Side-chain replacements in a minibinder for a MarR family regulator

The target is a MarR family transcriptional regulator from Pseudomonadota.

Target sequence: MLSPHEFSMLLRIARAPDSVDLANPAFAVLVEKRLVDDAQVRMNAIAARPALTPIGQLLLARFDEAA

Starting binder sequence: SEEEKEELLDLMVRVFKRLKKVYKRAKRRGEDAEEVVREAVLKGQREDPEVQRIKELMLKLGAKEAEDENYLVQYFIAYMREKVEPELEAEEEQ

This is the structural model for those sequences.
């Protein structure tokens, strides 16, 4: 189960991944739970940005109900 | 259990959708929408069976922090700040 901070970061990654603090321990938790992909970060890319995994995308899609 | 985790997720989604409407109504009325939602979540922990079940499930699943009534508030405020508010701002700039 995600903490409020981890949940907040997951939402931020979905909307504005460039604004995310990758040194925050919450990021490591999201990667461990397979909600976020850190492949670019592990490759030490200069403009590395996190991305939602398909599991993370499906989780957040449940909250996207517009009506 | 996995069933309890799924029940928790379903309840959170249902309550978030309801509170999203509360947040948007408060914004249209010029009220402090975050404070309106904060108070609704605090009240819900006392009076709303769905919010009470969310808290119960969080405790059963090992989130001891859920004993603090502000812990659950943080989830809903995060949703409003990181999801709902940006959507409203994007709609205004159309």

All structures and binding effects described here were predicted by computer, and none is an experimental finding.

1. The first design changed binder Val13 to Pro, in helix 1, where valine lay against target Arg62 and Phe63. Predicted affinity rose, and this became the template. Proline kept both partners, binder Met12 now reached Phe63, and binder Glu87 no longer sat near the like-charged target Asp64. The ring may have adjusted the helix to fit better around Phe63.

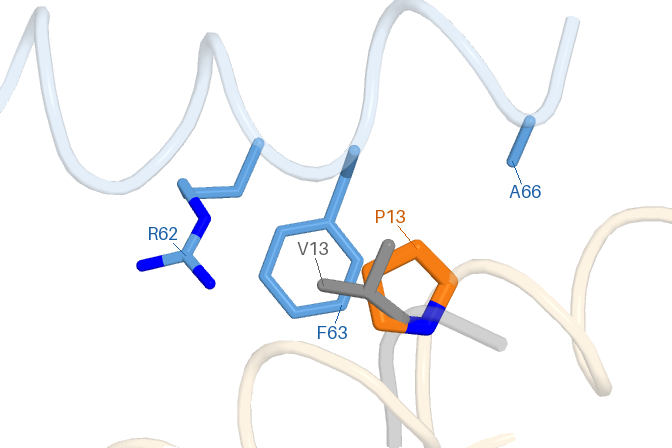
Val13 to Pro beside target Arg62, Phe63 and Ala66, with the old side chain gray, the new one orange and target residues blue. Only one of the repeated predictions is pictured each time, with dashes for its possible hydrogen bonds; the text follows the consensus of the predictions, so the two can differ.

2. Next came Lys20 to Asp and Pro86 to Asp. The lysine had touched target Ala67, and the proline, in helix 4, target Arg15. The pair was predicted to be very harmful and was dropped. Asp86 formed a salt bridge with Arg15, but Asp20 lost hold of the target. A short acid may suit the target's C-terminal end poorly, though either replacement could have been responsible.

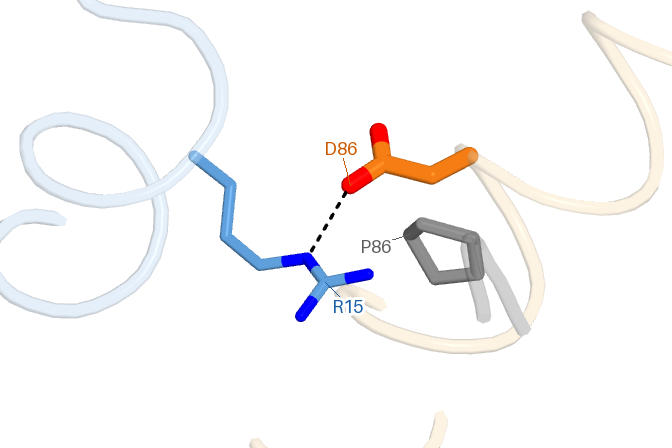
Pro86 to Asp, with target Arg15.

3. This design combined Pro13 to Val, Glu82 to Gln and Lys83 to Ile. Pro13 had touched target Arg62 and Phe63. Glu82 had lain against target Leu11 and formed salt bridges with Arg12 and Arg15, while Lys83 paired with Asp64. Predicted affinity fell sharply, so the template stayed. Gln82 hydrogen-bonded to Ser8 and the Arg12 backbone, Ile83 touched Leu11, and Val13 added Ala66. These contacts probably could not replace the salt bridges, although undoing the proline may also have contributed.

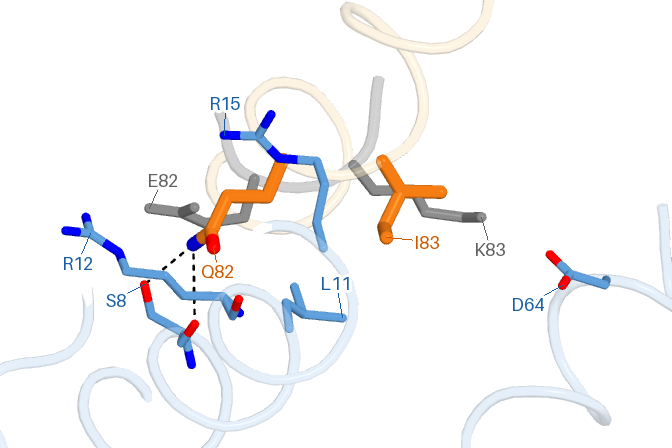
Glu82 to Gln and Lys83 to Ile, with target Ser8, Leu11, Arg12, Arg15 and Asp64.

4. Phe16 to Met was paired with Glu87 to Lys. Phe16 had rested against target Phe7 and Phe63, whereas Glu87 had no lasting partner. The design came out ahead in the prediction and became the template. Methionine kept both aromatic neighbors, and Lys87 made no persistent contact. A positive charge might suit the acidic region around target Asp64, but the contacts did not explain the gain.

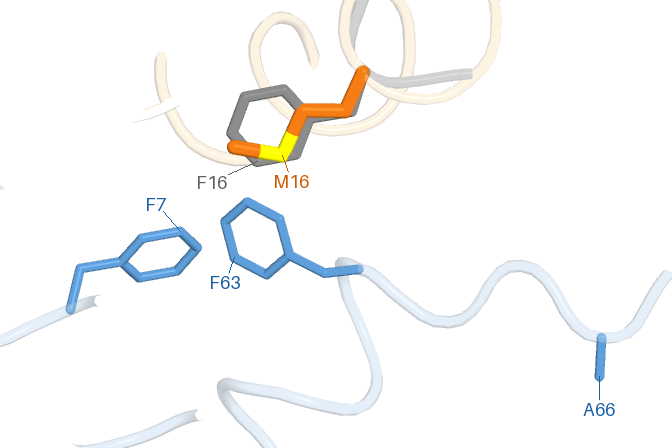
Phe16 to Met, with target Phe7, Phe63 and Ala66.

5. The replacements here were Glu4 to Leu and Tyr79 to Phe. Glu4 was off the interface, while Tyr79 touched target Phe7 and Phe63 and hydrogen-bonded to the Phe63 backbone. Together they were expected to help, and both entered the template. Phe79 gave up the hydrogen bond but added contacts with Ala66 and Ala67. A fully nonpolar ring may fit this spot better, though a contribution from Leu4, also off the interface, could not be excluded.

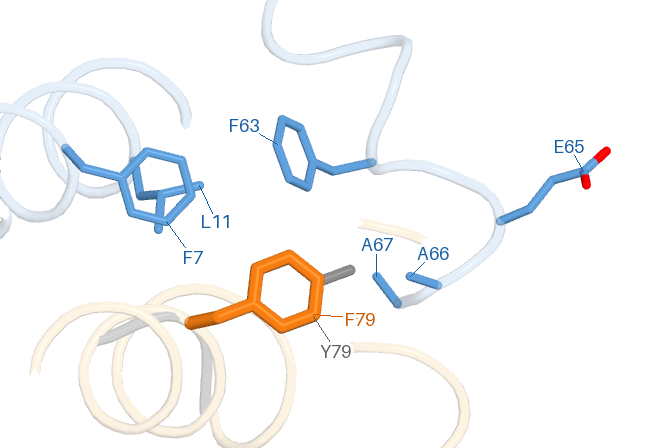
Tyr79 to Phe, with target Phe7, Leu11, Phe63, Glu65, Ala66 and Ala67.

6. Glu50 to Asp shortened an acid in helix 3 that had no regular contact with the target. The replacement was predicted to be harmless but no improvement, and it was not kept. Asp50 also stayed clear of the target, so retaining the charge presumably changed little.

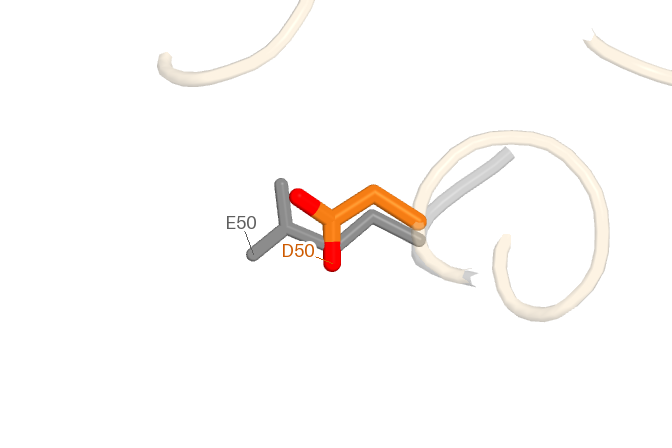
Glu50 to Asp, with no target residue close enough to draw.

7. Leu8 to Ala, Leu9 to Ala and Phe79 to Tyr were tested together. Leu8 had touched target Met1, Leu9 had touched Leu59 and Phe63, and Phe79 had met Phe7, Phe63, Ala66 and Ala67. The design fell far behind in the prediction and was discarded. Ala8 lost contact, Ala9 only grazed Arg62, and Tyr79 exchanged the two target alanines for Leu11. Binder Lys20 also lost its backbone hydrogen bonds to those alanines. Reduced hydrophobic coverage and a looser grip on the target's end were both plausible causes.

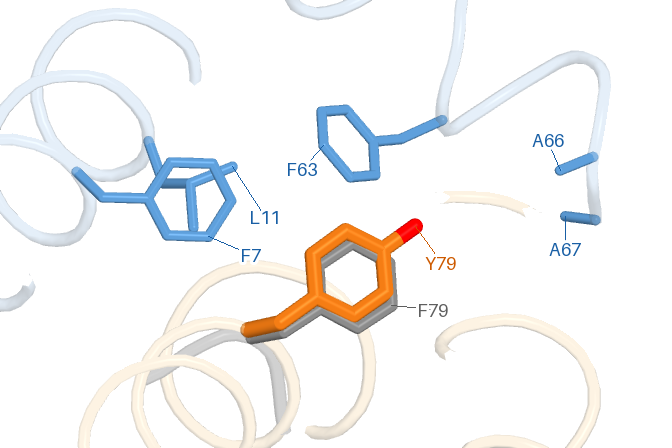
Phe79 to Tyr, with target Phe7, Leu11, Phe63, Ala66 and Ala67.

8. Met16 to Phe restored the original residue where methionine touched target Phe7 and Phe63. Predicted affinity was essentially unchanged, and the template kept Met16. Phenylalanine met the same two rings, so either side chain seemed adequate. This suggested that Lys87 mattered in design 4, although the template had changed since then.

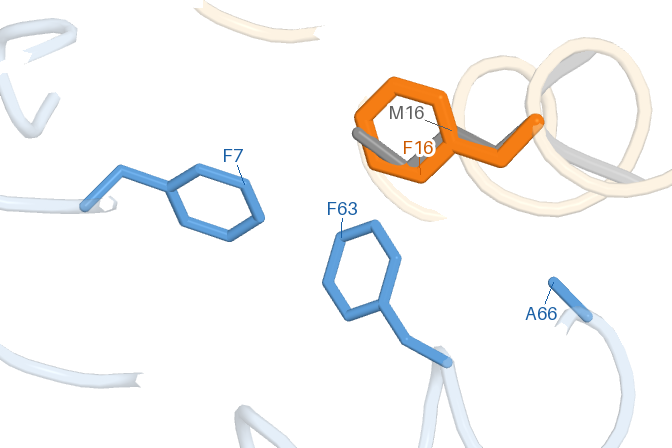
Met16 to Phe, with target Phe7, Phe63 and Ala66.

9. Pro13 to Tyr replaced the ring that sat against target Arg62 and Phe63. This was expected to hurt badly, and proline stayed. Tyr13 touched Arg62, Glu65 and Ala66 but missed Phe63. Elsewhere, binder Leu8 lost target Met1 and binder Phe79 lost target Phe7. Tyrosine was probably too bulky for a spot where valine and proline fitted, and shifted the interface.

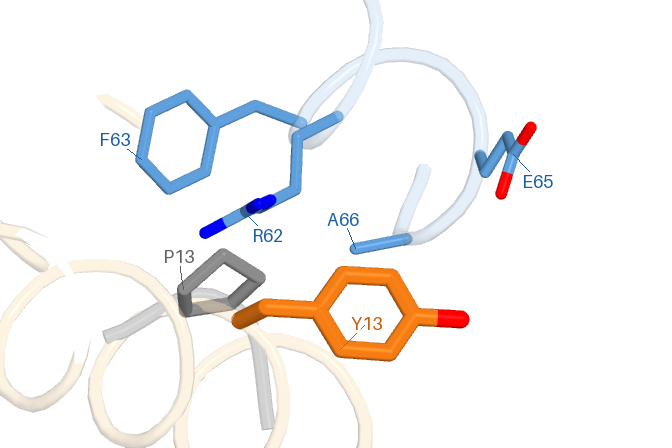
Pro13 to Tyr, with target Arg62, Phe63, Glu65 and Ala66.

10. Leu9 to Ser came with Met16 to Leu. Leu9 had covered target Leu59 and Phe63, and Met16 had bridged Phe7 and Phe63. Predicted affinity dropped steeply, and neither was retained. Ser9 hydrogen-bonded to Arg62 but left its hydrophobic partners, while Leu16 reached only Phe63. One polar bond apparently could not repay the lost packing, though the blame could not be divided.

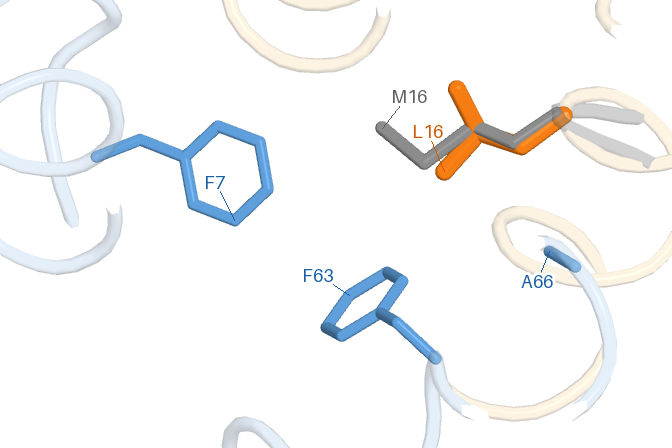
Met16 to Leu, with target Phe7, Phe63 and Ala66.

11. This design joined Leu61 to Ile with Tyr75 to Val. Leu61 had only brushed target Met1. Tyr75, in helix 4, had lain along target Leu2, Ser3, Pro4 and Phe7 and hydrogen-bonded to the Leu2 backbone. The combination was predicted to be highly harmful and was rejected. No reliable binding arrangement emerged, so new contacts could not be assigned. Tyr75 was the likelier loss, since valine has neither its reach nor its hydroxyl.

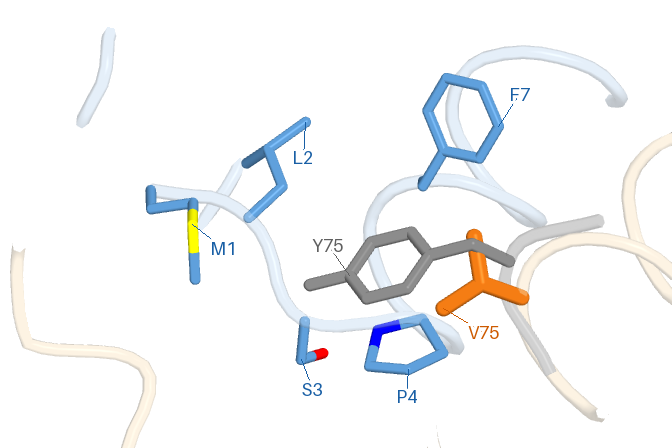
Tyr75 to Val laid onto the template's pose, with target Met1, Leu2, Ser3, Pro4 and Phe7.

12. Leu19 to Ala, Val36 to Ala and Leu72 to Ile altered helices 1, 2 and 4 at positions without persistent target contacts. Predicted affinity rose, and all three joined the template. The new residues did not engage the target either, so the contacts offered no explanation. The binder's helices may have settled differently against each other.

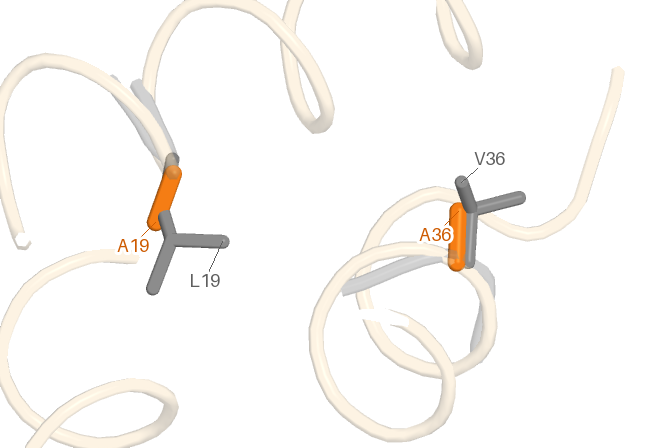
Leu19 to Ala and Val36 to Ala, with no target residue near enough to show.

13. Met16 to Trp changed the side chain lying against target Phe7 and Phe63. The design came out far behind in the prediction, leaving the template as it was. Tryptophan still touched both rings, but binder Leu8 lost target Met1. Since methionine and phenylalanine were tolerated, the larger indole may have crowded the site.

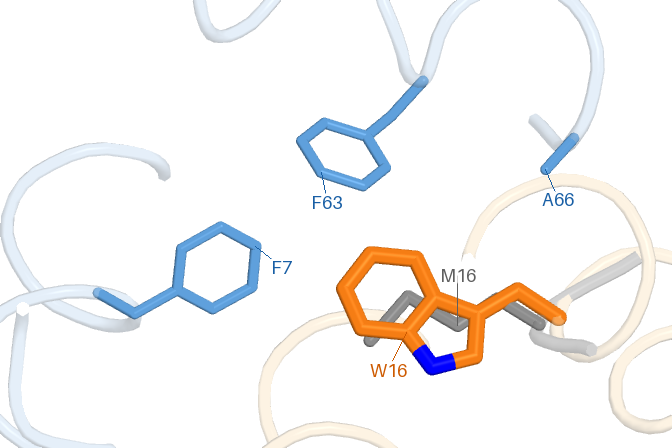
Met16 to Trp, with target Phe7, Phe63 and Ala66.

14. Met16 to Tyr was combined with Tyr75 to Val. Met16 had contacted target Phe7 and Phe63, and Tyr75 the stretch from Leu2 to Pro4, plus Phe7. The pair was expected to hurt severely and was set aside. The complex could not be modelled with confidence. Sharing Val75 with design 11 pointed toward the loss of Tyr75, and left the effect of Tyr16 unknown.

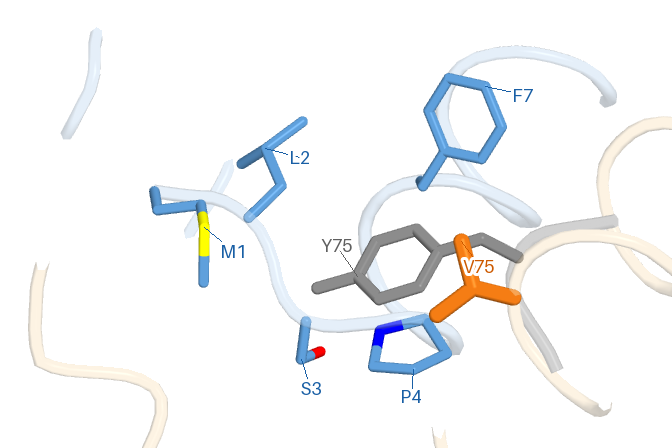
Tyr75 to Val superimposed on the template's pose, with target Met1, Leu2, Ser3, Pro4 and Phe7.

15. Glu6 to Gln and Tyr75 to Asn replaced the acid paired with target Arg62 and the ring lying along the target's N-terminus. Predicted affinity fell a long way, and the template was retained. Again the binder's placement was uncertain. Asparagine can hydrogen-bond but probably could not supply tyrosine's broad surface, and neutralizing Glu6 may have added to the damage.

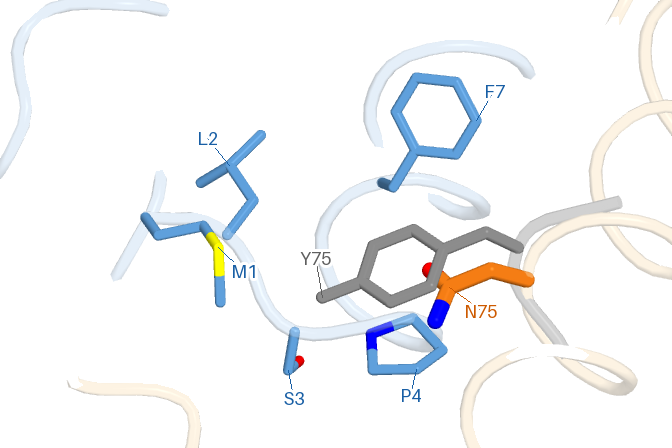
Tyr75 to Asn placed on the template's pose, with target Met1, Leu2, Ser3, Pro4 and Phe7.

16. Tyr71 to Ala trimmed a helix 4 residue that rested against target Pro4. It was predicted to be harmful and was not adopted. Ala71 scarcely reached Pro4, although binder Tyr75 gained a contact with target Met1. Aromatic rings pack well against proline, and losing that surface was the likely cost.

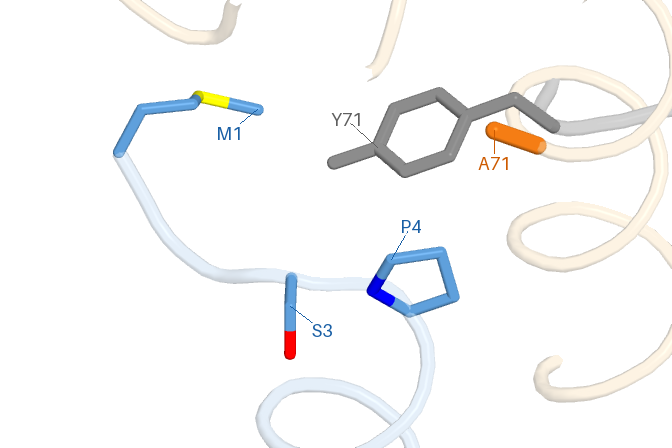
Tyr71 to Ala, with target Met1, Ser3 and Pro4.

The best overall was design 12, which came out far ahead of the start in the prediction and had a confidently modelled interface. It carried Glu4 to Leu, Val13 to Pro, Phe16 to Met, Leu19 to Ala, Val36 to Ala, Leu72 to Ile, Tyr79 to Phe and Glu87 to Lys.

Final binder sequence: SEELKEELLDLMPRVMKRAKKVYKRAKRRGEDAEEAVREAVLKGQREDPEVQRIKELMLKLGAKEAEDENYIVQYFIAFMREKVEPKLEAEEEQ

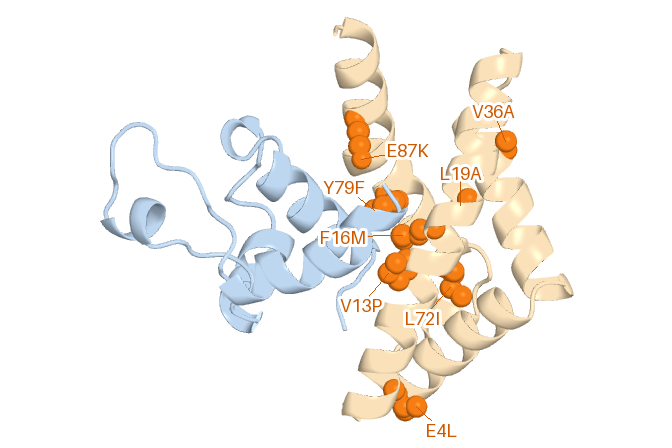
The final complex, with the target pale blue, the binder pale orange and side chains that differ from the start as orange spheres.

For this target, the predictions favored well-fitted nonpolar side chains around its Phe7 and Phe63: binder Leu9, a compact Pro13, Met or Phe at 16, and Phe79. At the target's N-terminal end they favored binder Tyr71 against Pro4 and Tyr75 along Leu2 to Pro4, although Tyr75 was never replaced alone.

The favored design surrounded this core with complementary charges. Binder Glu6 and Asp10 paired with target Arg62, binder Glu82 paired with Arg12 and Arg15, and binder Lys20, Lys83 and Lys87 met the C-terminal Ala67. The predictions argued against oversized rings such as Tyr13 or Trp16, and against Ala71. With less certainty about individual replacements, they also disfavored shrinking Leu9 or Tyr75 and removing the charged partners.